# Fitting an antibody to a bacterial toxin loop

A leucine sits on a loop of our target, a toxin from Gammaproteobacteria, in a mostly hydrophobic stretch that gives way to charged residues. The binder is an antibody Fv that straddles this loop. Every structure and outcome here is computed, and no binding has been measured.

Target sequence: MRFNVSREALEDLRAIGRYTQKIWGAAQRRKYLNGLDERFRFLATNPLISPLRAEFSPPVRIHHHDSHLIVYLVEDTHITIIRVLHGSMDIEAHLDN

Starting antibody: VH: DVQLQESGPSLVKPSQTLSLTCSVTGDSFSSKVWSWIRKFPGNRLEYMGYVAPKGITFYNPSLKSRISITRDTSKNQYYLDLNSVTTEDTATYYCANELLDYWGQGTLVTVSA VL: DIVLTQSPATLSVTPGNSVSLSCRASQSIYKNLHWYQQKSHESPRLLIKYASKLVSGIPSRFRGRGRGTRFRLSINSVETEDFGMYFCQQSEEYPLTFGGGTKLEIK

The predicted pose of the binder on its target:
Amino acid sequence: MRFNVSREALEDLRAIGRYTQKIWGAAQRRKYLNGLDERFRFLATNPLISPLRAEFSPPVRIHHHDSHLIVYLVEDTHITIIRVLHGSMDIEAHLDN
Amino acid sequence: DVQLQESGPSLVKPSQTLSLTCSVTGDSFSSKVWSWIRKFPGNRLEYMGYVAPKGITFYNPSLKSRISITRDTSKNQYYLDLNSVTTEDTATYYCANELLDYWGQGTLVTVSA
Amino acid sequence: DIVLTQSPATLSVTPGNSVSLSCRASQSIYKNLHWYQQKSHESPRLLIKYASKLVSGIPSRFRGRGRGTRFRLSINSVETEDFGMYFCQQSEEYPLTFGGGTKLEIK
Repeated sequence: MRFNVSREALEDLRAIGRYTQKIWGAAQRRKYLNGLDERFRFLATNPLISPLRAEFSPPVRIHHHDSHLIVYLVEDTHITIIRVLHGSMDIEAHLDN
Repeated sequence: DVQLQESGPSLVKPSQTLSLTCSVTGDSFSSKVWSWIRKFPGNRLEYMGYVAPKGITFYNPSLKSRISITRDTSKNQYYLDLNSVTTEDTATYYCANELLDYWGQGTLVTVSA
Repeated sequence: DIVLTQSPATLSVTPGNSVSLSCRASQSIYKNLHWYQQKSHESPRLLIKYASKLVSGIPSRFRGRGRGTRFRLSINSVETEDFGMYFCQQSEEYPLTFGGGTKLEIK
């Protein structure tokens, strides 16, 4: 199973990249973003590893990775990465459609 | 609106396989994830695992290779097989949906010689 | 596995009084904590989902709160029908895990 990245998730990743580079430099930025990419591939091959969160519309799955939460949808042939949020964020406030 | 009902034997001998059936009505069975949970004497609840579309399963590592969860979409049923049981597998077994908001009534299985 | 520790193990209360039950997680589960009631010879009944969301049909005297690792279930003005076992359950990761339970009994 493959993964897609939503427009909102791409913006989340760009913000993470800017912050990580500003604070820890370009090498750490690359390492962290590569780690997220590897985790997306892992979720694509293990899509049901995280429990369903039916409180959201549509229902999503949320996977904790380091200091971030990966919010994704499981679709028939792929997963879609919806958001990549900092672990301290209010998930409901950021997933309001 | 989901209804689940466990069925199977109430007594199993040690070393045998414990086999249970859950019948599901009132939902889209084949597209959903279905769970087994058990409650031991003394009120300890244990999540056993699930079966999902395309034969995807999760098994609690505490049960290792002893557990198998399968399904038959033509019958709207899913099954629990637990191998090599001991008296420590005596418990009330529940089937439930993915979110654990709908449970069967539970069936007591006693493992005794 | 995420361990949920419930306290107290037994809570004795006179009907009409209010009580609070505790559930502590071994790691952050955010708001992925649910509360169940189980009476003798019945299956578990979901009361509160996602720490604080009251399930339809559950009396408003039940209230959940908490996030992270510390959670509480409150019952305002306990009624005789409220006596029984109470379990917390986490849905942050598999395997799903349950607390050891709190028995609510008449004083």

Numbering runs sequentially along each chain, without an antibody scheme. At the start, the heavy chain meets target L48, L52, A54, R61 and D76, while the light chain covers target I49 to P51, R53, E55, H64 and E92. Each round makes swaps in the best design so far, called the reference, and only improvements carry forward.

## The loop's leucines and a histidine

Heavy-chain Y50 rests against target L48 and hydrogen-bonds to its backbone. Does Y50F weaken predicted binding? No, it strengthens it greatly, and this becomes the reference. Phenylalanine keeps the L48 contact without the hydrogen bond, while light-chain Y50 leaves target R53 and light-chain K53 loses its salt bridge to target E92. Perhaps burying the hydroxyl costs more than its bond repays.

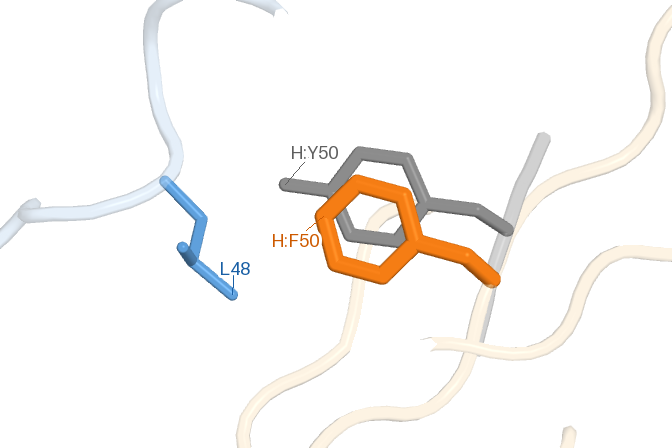
Heavy-chain Y50F beside target L48, with the old side chain gray, the new one orange and the target blue. In every panel, a dashed line is a polar contact in that particular model; the text counts only contacts that most of the models share.

Heavy-chain L99 nestles against target L52 and A54. Would L99K bind less well than the reference? Yes, far less well in the model, which cannot place the antibody reliably. A charged lysine probably suits this hydrophobic patch poorly.

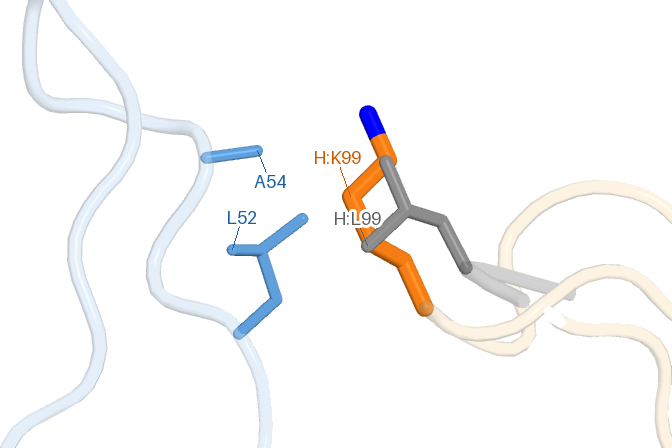
Heavy-chain L99K with target L52 and A54.

Heavy-chain F50 touches target L48, and light-chain Y30 touches target H64. Might heavy-chain F50W with light-chain Y30N make a weaker binder? Yes, much weaker, by prediction. Tryptophan still reaches L48, but asparagine finds no lasting partner. Heavy-chain K54 and I56 also lose target D76 and L48, respectively. The bigger ring may displace its neighbors, though either swap could be responsible.

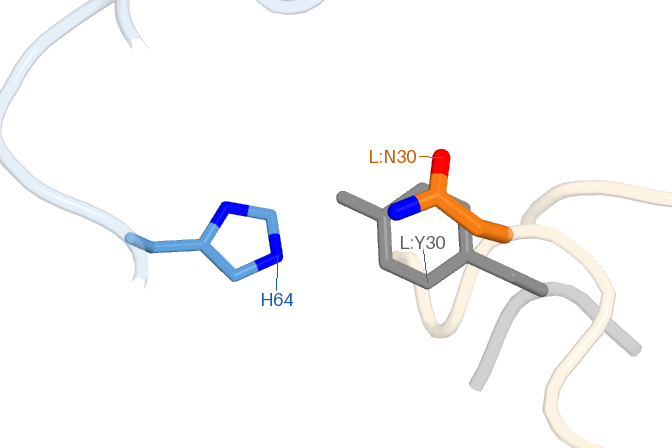
Light-chain Y30N with target H64.

## Around target P51, R53 and E55

Light-chain Y50 now lies against target E55 and hydrogen-bonds to the backbone of target A54. Does Y50P weaken binding? No, the prediction is about unchanged, so the reference stays. Proline still touches E55, and light-chain L96 picks up target P51, possibly offsetting the lost bond.

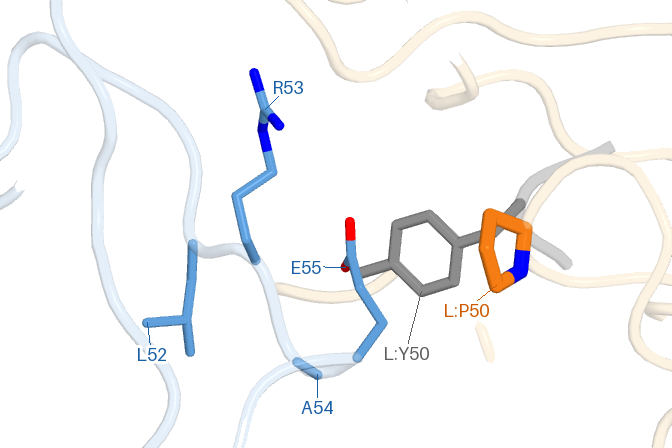
Light-chain Y50P along target L52 to E55.

Light-chain N32 leans on target R53 and hydrogen-bonds to it. Would N32R bind less well? Yes, predicted binding drops. The arginine forms a salt bridge with target E55 but brings its positive charge close to R53, and light-chain Y30 loses target H64. Repulsion may outweigh the new attraction.

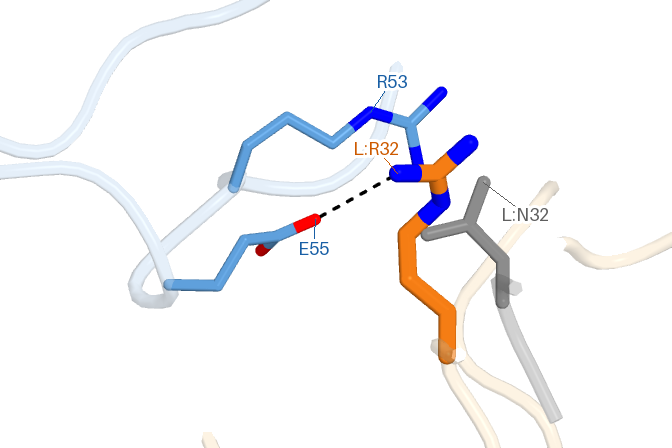
Light-chain N32R with target R53 and E55.

Light-chain Y30 and N32 meet target H64 and R53, respectively. Could Y30F with N32K make a weaker binder? Yes, the model rates it far weaker. No dependable pose emerges. Another positive charge near R53 is a plausible cause, but the missing tyrosine hydroxyl may matter too.

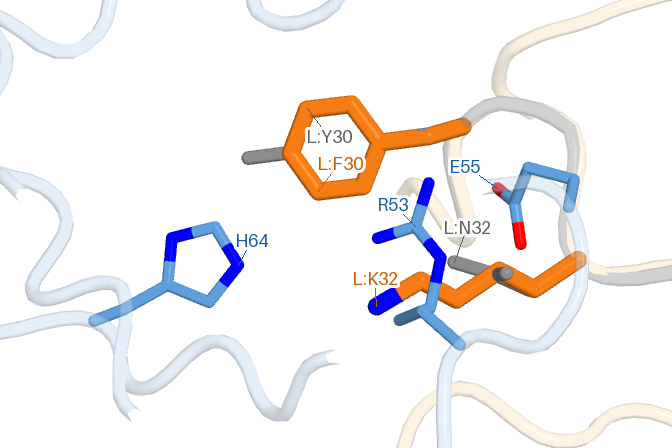
Light-chain N32K and Y30F laid onto the earlier design's pose, with target R53, E55 and H64.

Heavy-chain E98 touches target L52 and forms a salt bridge with target R61, while light-chain Y94 sits on target P51. Does heavy-chain E98P with light-chain Y94G weaken predicted binding? Yes, severely, and the antibody's placement becomes uncertain. The pair removes a charge and a ring, and either rigid proline or flexible glycine could also reshape its loop.

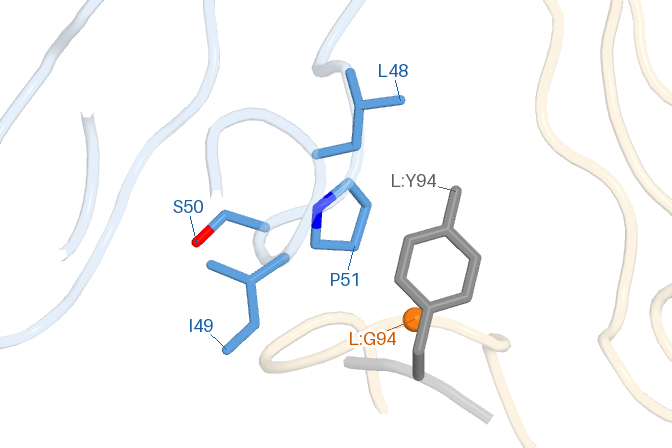
Light-chain Y94G along target L48 to P51.

Light-chain Y50 still contacts target A54 and E55. Would Y50E bind less well? No, about as well in the model, and the reference holds. Glutamate lies against the like-charged E55, while light-chain K31 gains a salt bridge to target E92. These effects may roughly cancel.

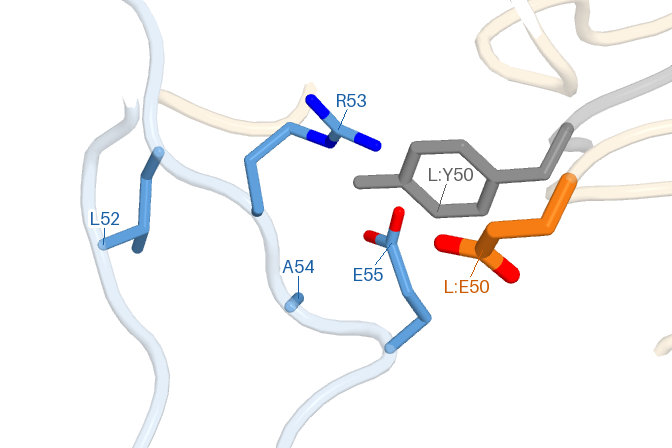
Light-chain Y50E along target L52 to E55.

## The loop and its flanks

Heavy-chain K54 hydrogen-bonds to the backbone of target D76, and light-chain S91 just grazes target P51. Might heavy-chain K54A with light-chain S91V make a weaker binder? Yes, far weaker by prediction, with no trustworthy pose. Alanine cannot supply lysine's side-chain hydrogen bond, and branched valine may crowd the space serine occupies. Their effects cannot be separated here.

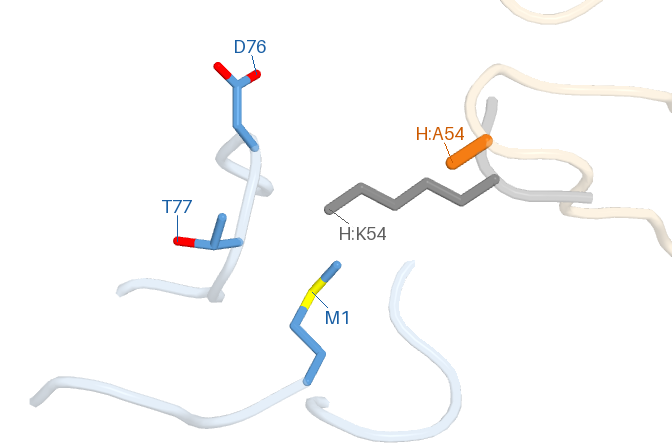
Heavy-chain K54A with target M1, D76 and T77.

Light-chain Y30 and Y94 rest on target H64 and P51, respectively. Does Y30T with Y94I weaken modelled binding? Yes, greatly. The complex has no reliable arrangement to inspect, but smaller, branched side chains may be poor substitutes for flat rings at one or both sites.

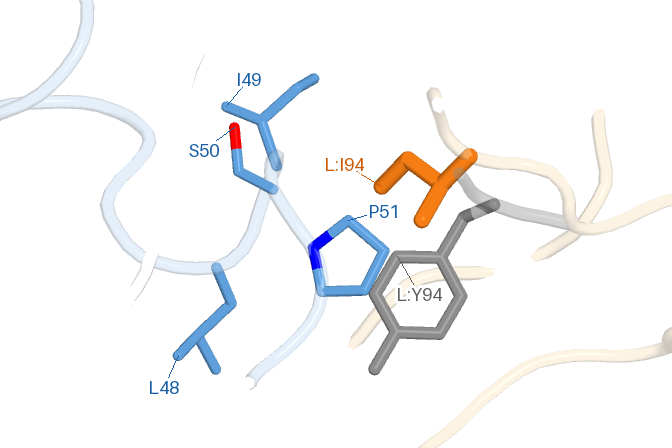
Light-chain Y94I along target L48 to P51.

Heavy-chain A52 only brushes target L48, while light-chain Y50 meets target A54 and E55. Would heavy-chain A52G with light-chain Y50W bind less well? No, it is predicted to bind better, and both swaps enter the reference. Tryptophan gives up the backbone hydrogen bond but spreads across target R53, A54 and E55. Glycine stays marginal, yet heavy-chain V33 gains target L48 and heavy-chain I56 gains target P47, as light-chain Y30 leaves target H64. The broader ring, a closer heavy-chain fit, or both could explain the gain.

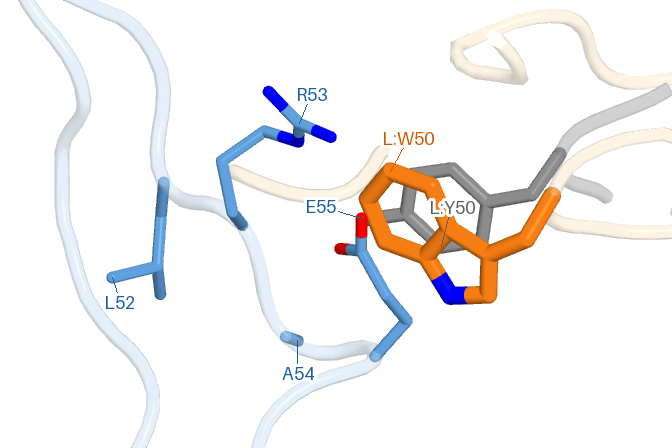
Light-chain Y50W along target L52 to E55.

Heavy-chain F50 presses on target L48. Could F50L make a weaker binder? Yes, computed binding is weaker. Leucine keeps that contact, and light-chain E92 even gains a salt bridge to target R53, so the contacts alone do not explain the drop. A phenyl ring may simply fill the space better.

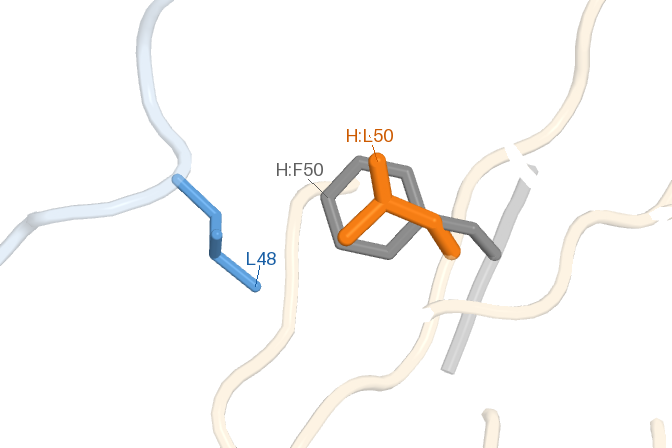
Heavy-chain F50L beside target L48.

Heavy-chain K54 still bonds to the backbone of target D76. Does K54Y weaken predicted binding? Yes. Tyrosine hardly reaches D76 and the bond disappears, suggesting that a slender, flexible donor fits this edge better.

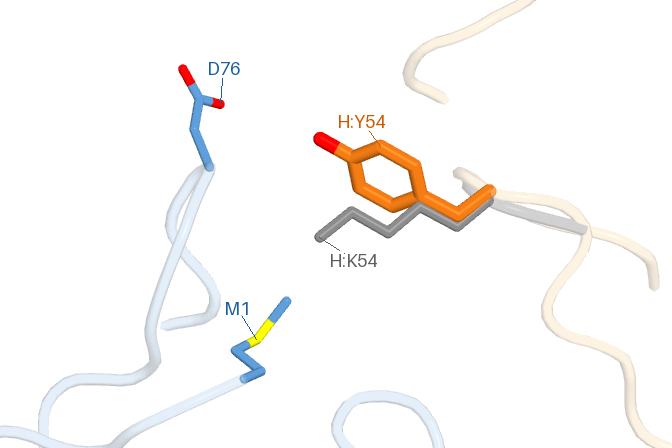
Heavy-chain K54Y with target M1 and D76.

Light-chain Y30 now touches target I91 and hydrogen-bonds to target E92, while light-chain S91 skims target P51. Would Y30Q with S91V bind less well? Yes, far less well in the model. Glutamine only grazes target H64 and I91, and valine adds no real contact with P51. Losing the ring may hurt, but S91V has now appeared in two poor pairs and is also suspect.

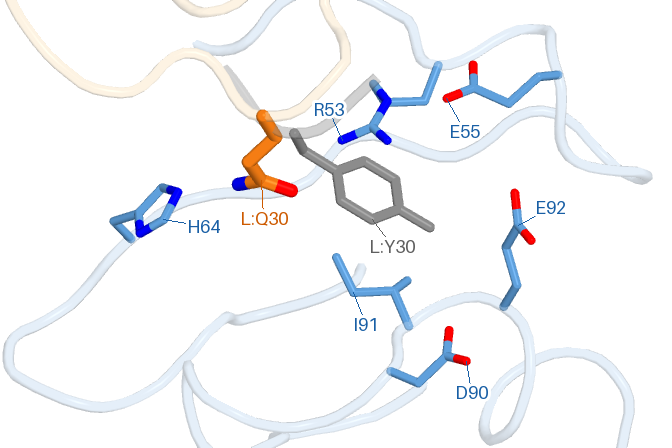
Light-chain Y30Q with target H64, I91, E92 and nearby residues.

Heavy-chain I56 covers target P47 and L48, and heavy-chain L99 covers target L52 and A54. Might I56T with L99F make a weaker binder? Yes, the predicted loss is large. Threonine keeps only L48, and phenylalanine makes no stable contact. Heavy-chain V33 also loses L48, although light-chain Y30 regains target H64. Thinner hydrophobic packing at either site is the likely cost.

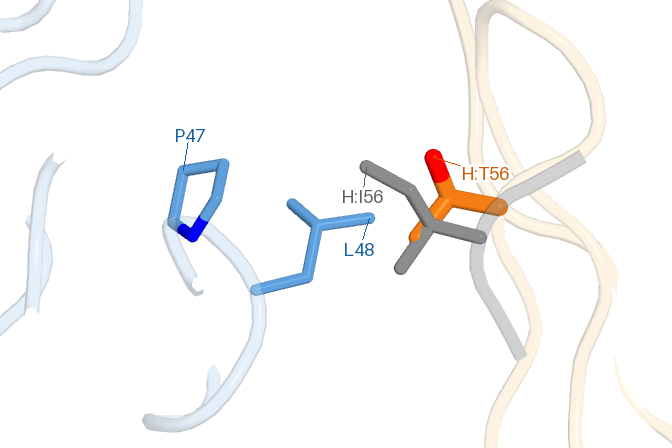
Heavy-chain I56T with target P47 and L48.

Light-chain Y94 lies along target I49, S50 and P51. Does Y94F weaken modelled binding? Yes, it does. Phenylalanine touches the same residues, so the hydroxyl seems to contribute something these contacts do not reveal.

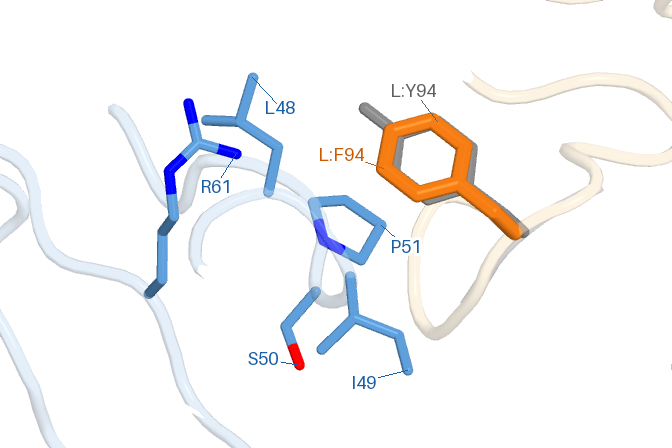
Light-chain Y94F with target L48 to P51 and R61.

Light-chain W50 spans target R53 to E55, and heavy-chain K54 bonds to target D76. Would heavy-chain K54H with light-chain W50R bind less well? Yes, according to the prediction. Histidine keeps the backbone bond, and arginine forms salt bridges with target E55 and E92 but no longer covers R53 or A54. Target R53 trades light-chain N32 for hydrogen bonds to the backbone of light-chain S91 and E92, plus a salt bridge to the latter. The new polar contacts may not repay the lost packing, though histidine could share the blame.

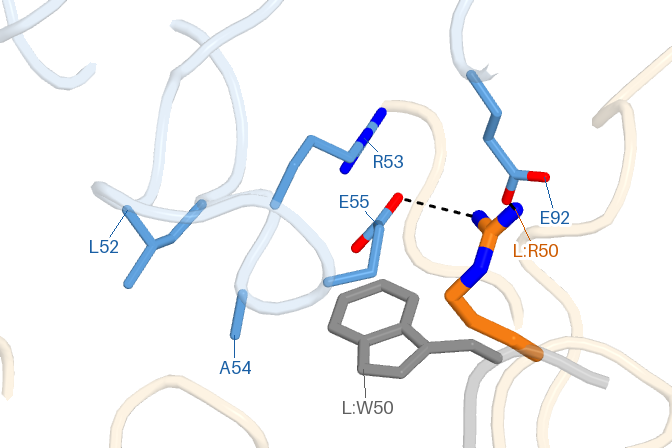
Light-chain W50R with target L52 to E55 and E92.

Heavy-chain I56 sits against target P47 and L48, and light-chain N32 touches and hydrogen-bonds to target R53. Could heavy-chain I56Y with light-chain N32L make a weaker binder? The model says stronger, in fact, and both swaps are kept. Tyrosine retains P47 and L48, while leucine lies against R53 without the hydrogen bond. Heavy-chain K54 gains target M1, and heavy-chain V33 loses L48. A broad ring beside proline, or leucine along arginine's hydrocarbon stem, may fit more snugly, but neither swap is tested alone.

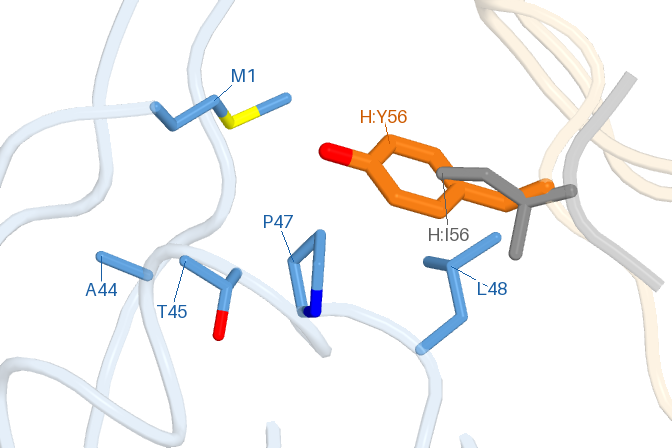
Heavy-chain I56Y with target M1, P47, L48 and nearby residues.

## What this target wants

This last reference is the best design overall, with a confidently modelled interface and far better predicted binding than the start. It carries heavy-chain Y50F, A52G and I56Y, and light-chain N32L and Y50W.

Final antibody: VH: DVQLQESGPSLVKPSQTLSLTCSVTGDSFSSKVWSWIRKFPGNRLEYMGFVGPKGYTFYNPSLKSRISITRDTSKNQYYLDLNSVTTEDTATYYCANELLDYWGQGTLVTVSA VL: DIVLTQSPATLSVTPGNSVSLSCRASQSIYKLLHWYQQKSHESPRLLIKWASKLVSGIPSRFRGRGRGTRFRLSINSVETEDFGMYFCQQSEEYPLTFGGGTKLEIK

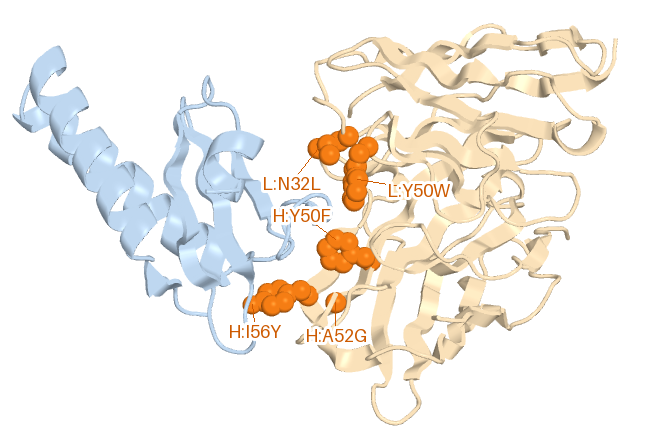
The final complex, with the target pale blue, the antibody pale orange and side chains that differ from the start as orange spheres.

The predictions favor well-fitted packing along the target loop. The clearest preference is heavy-chain F50 against target L48, where phenylalanine beats both tyrosine and leucine. Light-chain Y94, over target I49 to P51, does better with its hydroxyl. Heavy-chain L99 supplies an aliphatic partner for target L52 and A54.

The predictions also favor two pairs whose members cannot be credited separately. One combines small heavy-chain G52 with broad light-chain W50, which ends up over target A54 and E55. The other puts aromatic heavy-chain Y56 on target P47 and L48 and nonpolar light-chain L32 on target R53.

Polar contacts frame this packing. Flexible heavy-chain K54 donates a hydrogen bond to the backbone of target D76, acidic heavy-chain E98 pairs with target R61, and light-chain Y30 and K31 offer target E92 a hydrogen bond and a positive charge.

The predictions argue against lysine at heavy-chain 99, positive charge at light-chain 32 and tyrosine at heavy-chain 54. On the weaker evidence of paired swaps, they also favor keeping heavy-chain E98 and light-chain Y30 and S91. Avoid trading fit for an extra salt bridge: the modelled gains here come with uncharged side chains that suit the loop's shape.